User: The target is nucleoside 2-deoxyribosyltransferase from the Parcubacteria group.

Target sequence: MTYDYFVASRFRNKDFILPFVKQLREKGKTVYCFLETEPSQQYVGGLDADAEESMKQFEAITDYRNDPRVREIFETDMTALHASDTLVLLLPAGRSSHVEAGVAYGLDKKLVLVGEQKETESLYLIFNEVYNTADEFFNSI

Starting binder: VSEAERKVRAIIQRLYDEGFHVVETATTLAFIRYERETGIKVKDMSPADLDATEAETLARIRKYFGNDPAKLGAIRRAFRAIRRALAG

The two are predicted to dock like this:
Amino acid sequence: MTYDYFVASRFRNKDFILPFVKQLREKGKTVYCFLETEPSQQYVGGLDADAEESMKQFEAITDYRNDPRVREIFETDMTALHASDTLVLLLPAGRSSHVEAGVAYGLDKKLVLVGEQKETESLYLIFNEVYNTADEFFNSI
Amino acid sequence: VSEAERKVRAIIQRLYDEGFHVVETATTLAFIRYERETGIKVKDMSPADLDATEAETLARIRKYFGNDPAKLGAIRRAFRAIRRALAG
């Protein structure tokens, strides 16, 4: 069992992420979305309307290395990433999603960037394909 | 991707289409974790392998959501369909 796509982004981008994931699934792709996991739903609020407050509480965890909630999210994301064929980074994205892109590169996975990166960043050369918009990406698949 | 895996993916996708997004993700990950732990691919899964995968999926949903009848029922329906699809 594998994922065709691993979607990497940040929680605050969910209004872009969720339609993007839905469109991938409508094209018959298997998709991992971190917003739709049982740990995310329980600990971060996931698709809940009050998820911003839950995210603030999650970000305030100080002993994250020993917190079982943080470990469950980490292990779920890494399990899915190892089982995925392609990582798609949806800009704007955060530190965690950039780490996931680095892991995907080290695992010899295909990497796709969706969105505009204006500042020069040498490590963005890890992306095999770059699309300025979701529509451009979907036209290519 | 084997024909067996394509059938299982299609059945699991129905959970998403029915609005059971978290159950779809948990079910897919249960198959991924089972293969990681055992080396057994979907095409080679026995009835006992499917029973173990269903039990793990139910256990994870209970852990996070309790005895939610809709979510647990969706898992059981999906695994009934999976067993039928792989038996034929």

Advisor: All structures and binding outcomes here come from computed models of the interface, not from measurements.

User: What does Arg60→Gly do in the binder's third helix?

Advisor: It is predicted to diminish binding. Arg60 forms salt bridges with target Glu38 and Glu72, whereas glycine only grazes Glu38. Losing a positive charge beside these acids probably explains the decline.

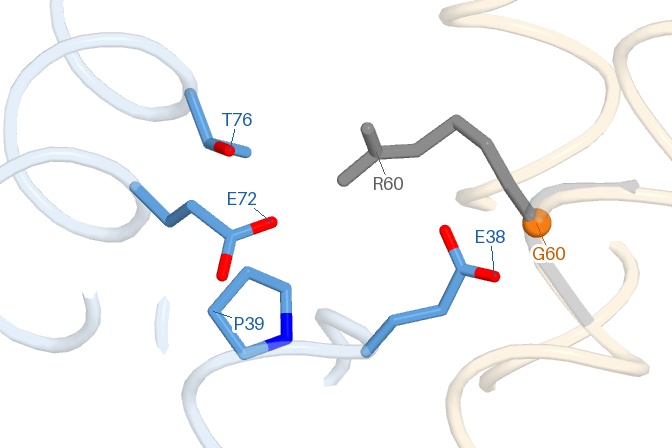
Arg60→Gly near target Glu38 and Glu72, with the old side chain gray, the new one orange and target residues blue. Dashes in these pictures mark polar contacts in a single prediction; the description keeps to bonds found in a majority of the models.

User: What about Arg9→Met/Arg33→Tyr?

Advisor: Predicted affinity is far lower. In the first helix, Arg9 hydrogen-bonds to target Thr2 and pairs with Asp4; methionine offers only packing, against target Met1 and Thr30. Tyr33 rests on target Thr79, which Arg33 hardly reaches. The lost polar bonds are a plausible cause, though the substitutions are not separated.

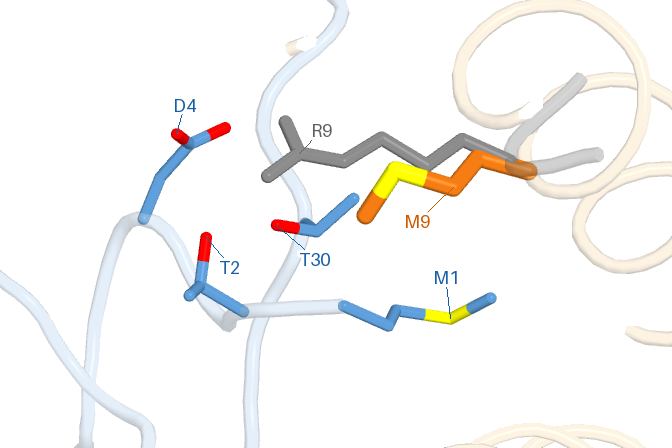
Arg9→Met beside target Met1, Thr2, Asp4 and Thr30.

User: How does Glu5→Ala/Tyr64→Trp fare?

Advisor: The modelled interface deteriorates. Alanine gives up Glu5's packing on target Met1 and its hydrogen bond to the Thr2 backbone. Tryptophan keeps tyrosine's neighbors in the target but loses the hydrogen bond to Glu72, while its backbone bonds to Gln42. Either substitution could be responsible.

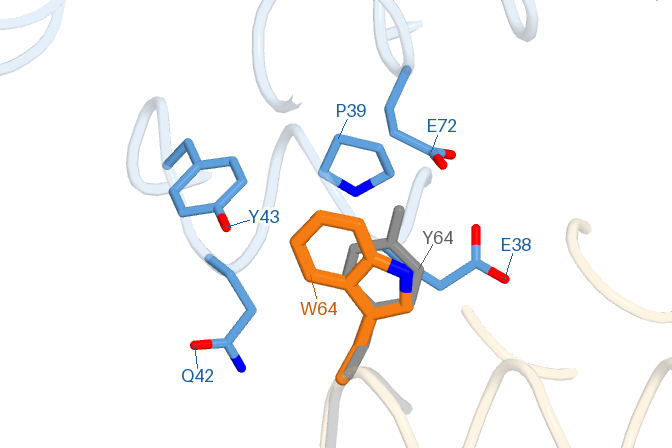
Tyr64→Trp among target Glu38, Pro39, Gln42, Tyr43 and Glu72.

User: And Tyr64→Phe?

Advisor: This variant is predicted to bind better and becomes the best design so far. The ring still lies against target Glu38, Pro39, Gln42 and Tyr43, and now packs on Glu72 instead of hydrogen-bonding to it. Perhaps the hydroxyl's bond does not repay the cost of shedding its water.

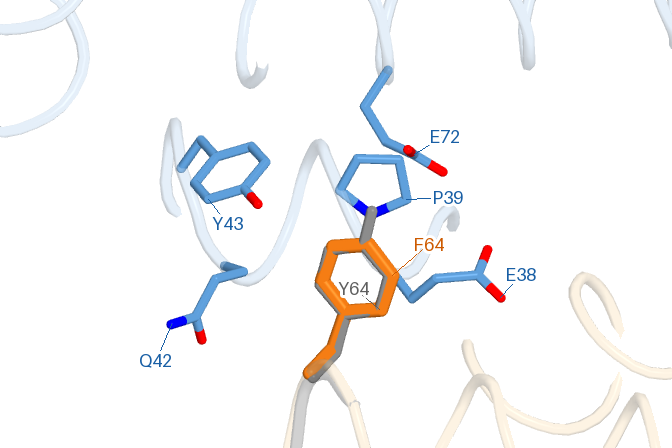
Tyr64→Phe with target Pro39, Tyr43 and Glu72.

User: With Phe64 in place, what does His21→Pro do?

Advisor: Predicted affinity is about the same, so histidine stays. In the second helix, His21 hydrogen-bonds to target Glu36, while proline packs on Glu36 and Leu47. Binder Tyr16 gains a hydrogen bond to that glutamate, which may compensate.

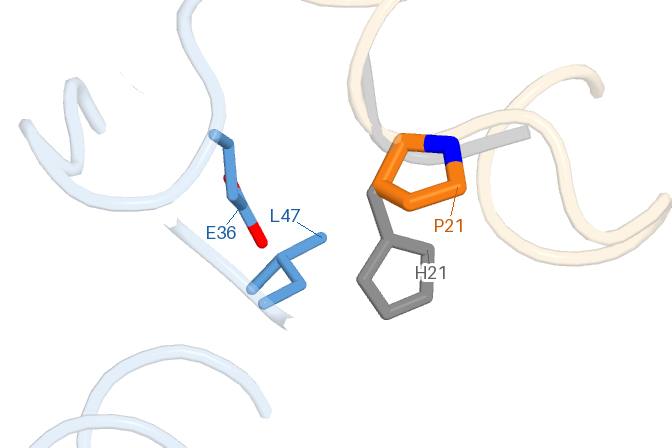
His21→Pro beside target Glu36 and Leu47.

User: What happens with Thr25→Asn/Phe64→Arg?

Advisor: The pair is predicted to destabilize the complex. Asn25 gains a hydrogen bond to target Tyr3 but loses threonine's contact with Tyr32 and its bond to the Glu36 backbone. Arg64 abandons the ring's packing on target Pro39, Tyr43 and Glu72. This variant alone cannot apportion the loss.

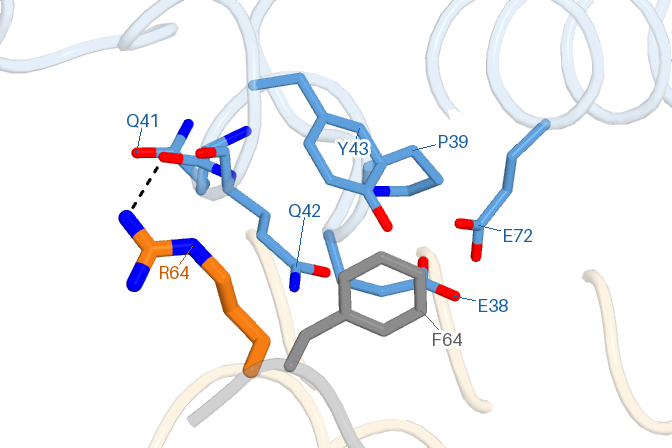
Phe64→Arg among target Glu38, Pro39, Gln42 and Tyr43.

User: How about Val22→Ile/Leu29→Ile?

Advisor: The modelled interface is essentially unchanged, and neither is kept. Ile22 adds target Glu36 and Leu47 to valine's contacts with Glu38 and Gln41. Ile29 adds target Tyr32 to Tyr3 and Ala80. Both sites seem to accept a similar hydrophobic side chain without rewarding the extra contact.

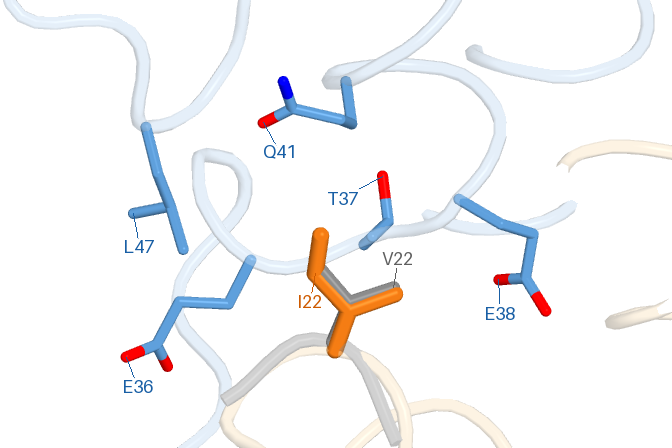
Val22→Ile near target Glu36, Glu38, Gln41 and Leu47.

User: What is the effect of Ile32→Met/Glu35→Lys?

Advisor: It is predicted to diminish binding sharply. Met32 retains isoleucine's packing on target Met1, Tyr3 and Ala83 and adds Thr2, but Lys35 loses glutamate's hydrogen bond to the Met1 backbone. Binder Arg9 also loses its salt bridge to target Asp4. Together the substitutions may loosen the hold on the target's N-terminus.

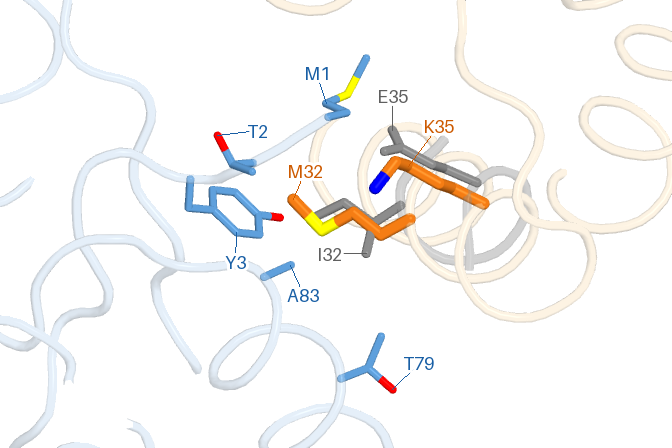
Ile32→Met/Glu35→Lys around target Met1, Thr2, Tyr3 and Ala83.

User: And Val22→Thr/Phe64→Arg?

Advisor: Predicted affinity is lower. Thr22 preserves valine's packing and hydrogen-bonds to the backbone of target Glu36, while binder Thr25 loses its own bond there. Arg64 makes a salt bridge with target Glu72 but again leaves Pro39 and Tyr43. Both variants containing Arg64 decline, which casts suspicion on it.

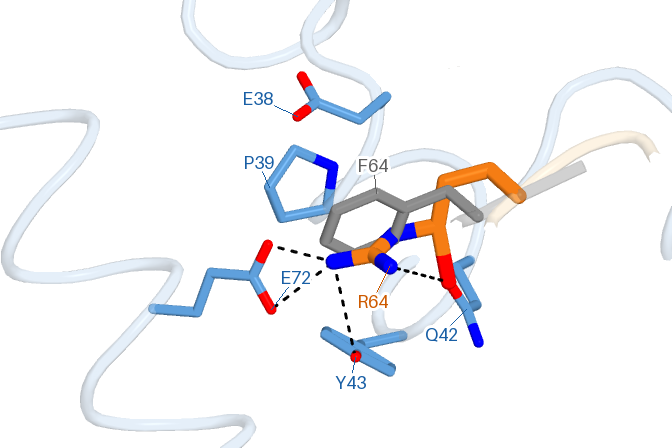
Phe64→Arg near target Pro39, Tyr43 and Glu72.

User: What does Glu5→Trp/Arg60→Tyr give?

Advisor: This variant is predicted to bind far worse. No reliable bound arrangement emerges, so its contacts cannot be described. Removing both Glu5's bond to target Thr2 and Arg60's salt bridges to Glu38 and Glu72 could explain it, as could the added bulk.

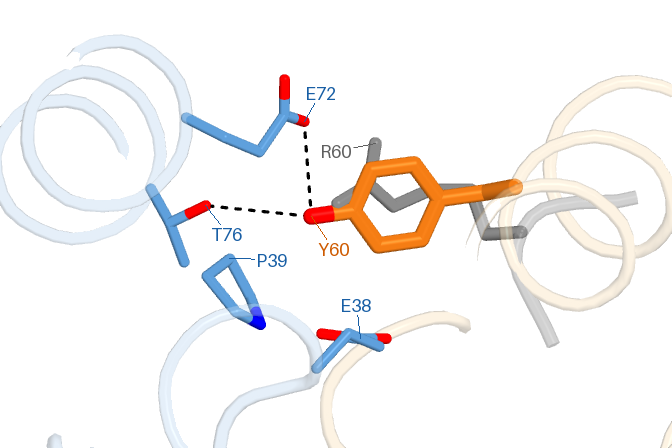
Arg60→Tyr with target Glu38, Pro39, Glu72 and Thr76.

User: What about Thr25→Asn/Phe64→Ala?

Advisor: Predicted binding holds roughly level, and the pair is not adopted. Asn25 hydrogen-bonds to target Tyr3 and packs on Tyr32, while Ala64 touches only Glu38. The contacts do not explain why losing the ring costs so little. Since Asn25 fares worse alongside Arg64, arginine appears to be a liability beyond simply lacking a ring.

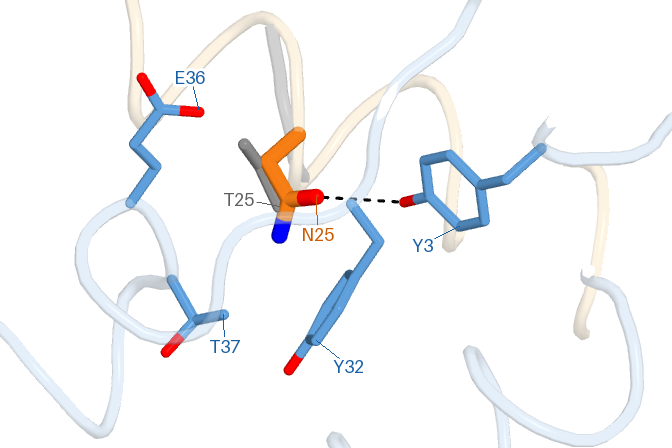
Thr25→Asn among target Tyr3, Tyr32, Glu36 and Thr37.

User: How does Glu24→Ala/Arg36→Lys do?

Advisor: It is predicted to stabilize the complex, and both substitutions join Phe64 in the best design so far. Neither new residue contacts the target steadily. Glu24's salt bridge to target Arg25 disappears, as does Arg36's hydrogen bond to target Thr79. However, Glu24 also sits near the like-charged target Glu36, and binder Tyr16 now hydrogen-bonds to target Arg25. Relieved repulsion may contribute, but neither substitution can be credited alone.

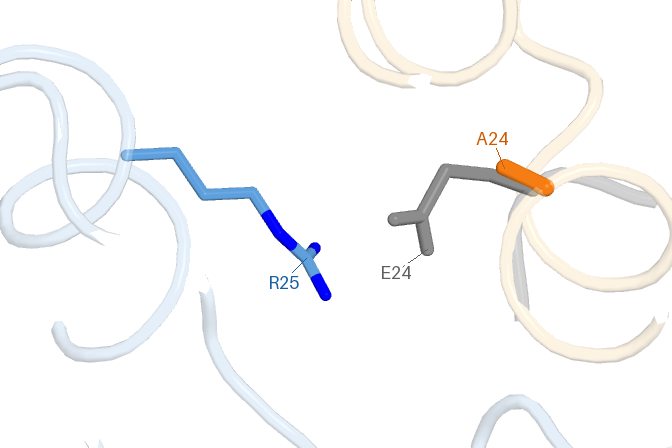
Glu24→Ala beside target Arg25.

User: From that design, what does Tyr16→Arg/Phe64→Asp do?

Advisor: The modelled interface gets worse. Arg16 pairs with target Glu36 but replaces a hydrogen bond to target Arg25 with a like-charge encounter. Asp64 bonds to target Tyr43 yet brings negative charge near Glu38 and Glu72, and binder Arg60 loses its bridge to Glu38. Repulsion at either site is a likely cause.

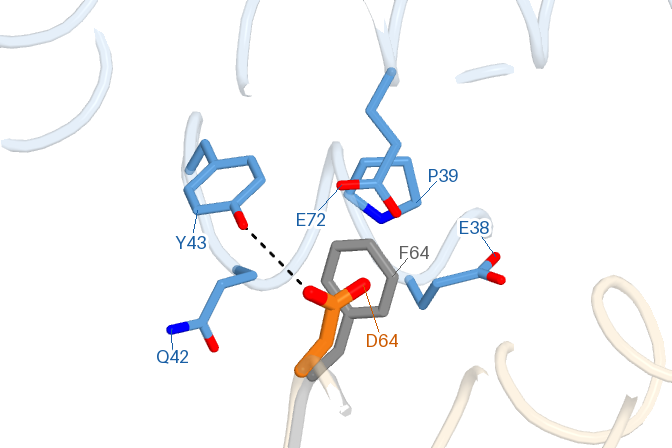
Phe64→Asp near target Glu38, Tyr43 and Glu72.

User: And Ile12→Val/Glu37→Arg?

Advisor: Predicted affinity hardly moves, so neither is retained. Ile12 only brushes target Met1, and valine makes no lasting contact. Binder position 37 has no steady partner with either charge, so there is probably little to gain or lose.

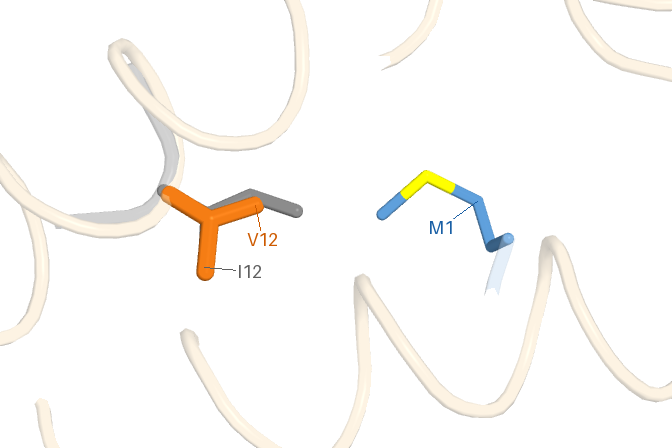
Ile12→Val near target Met1.

User: What happens with Thr25→Tyr?

Advisor: It is predicted to destabilize the complex severely. Threonine fits against target Tyr32, Glu36 and Thr37. Tyrosine reaches further, hydrogen-bonding to target Arg25, Glu36 and the backbones of Val31 and Cys33, while binder Gln13 and His21 lose packing contacts. Despite the added bonds, the ring may be too large for this site.

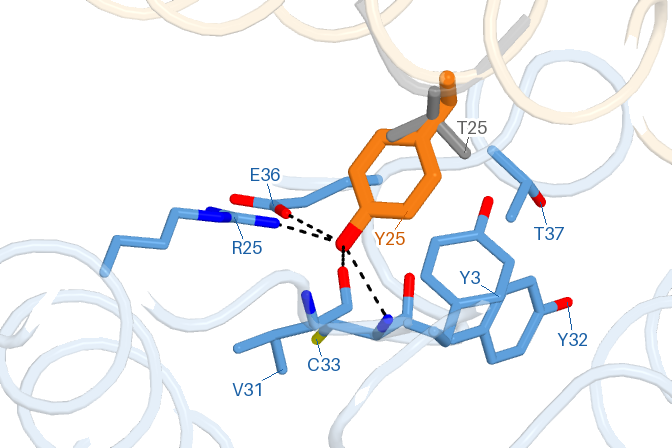
Thr25→Tyr among target Arg25, Val31, Tyr32, Cys33 and Glu36.

User: What about Lys63→Tyr?

Advisor: It is predicted to bind about equally well, and lysine stays. The salt bridge to target Glu72 gives way to a glancing contact with Tyr43. That bridge seems dispensable, perhaps because binder Arg60 also pairs with Glu72.

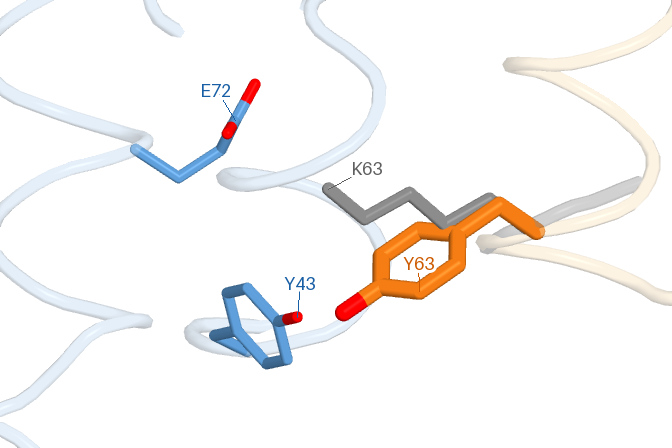
Lys63→Tyr beside target Tyr43 and Glu72.

User: Which design is best overall, and what does this target want?

Advisor: The best carries Glu24→Ala/Arg36→Lys/Tyr64→Phe and is predicted to bind far better than the start, with a confidently modelled interface.

Final binder: VSEAERKVRAIIQRLYDEGFHVVATATTLAFIRYEKETGIKVKDMSPADLDATEAETLARIRKFFGNDPAKLGAIRRAFRAIRRALAG

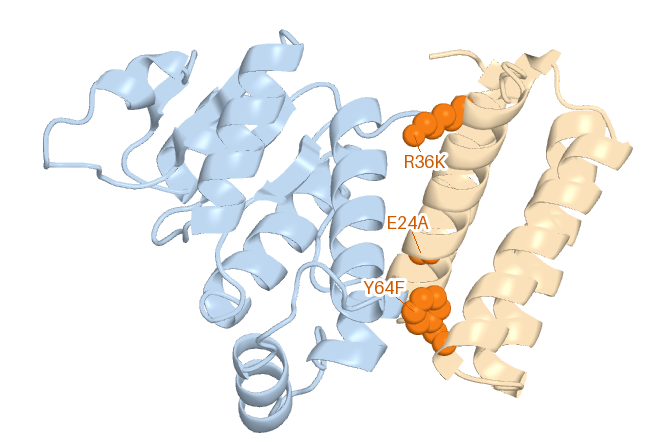
The final complex, with the target pale blue, the binder pale orange and side chains that differ from the start as orange spheres.

The predictions favor keeping the binder's hold on the target's N-terminal residues: Glu5, Arg9 and Glu35 supply polar bonds, while Val8, Phe31 and Ile32 pack around target Met1. The evidence there comes only from paired substitutions. In the middle, they favor Tyr16 against target Arg25, modest hydrophobic side chains at binder positions 22 and 29, and a compact residue such as threonine at 25. Alanine at 24, taken together with lysine at 36, is preferred to a glutamate near target Glu36.

At target Glu38 and Glu72, the predictions favor binder Arg60 for charge pairing and an uncharged residue at 64, with phenylalanine ahead of tyrosine. They disfavor glycine at 60, a bulky ring at 25 and, judging from paired substitutions, either charge at 64. Added contacts alone do not reliably raise predicted affinity.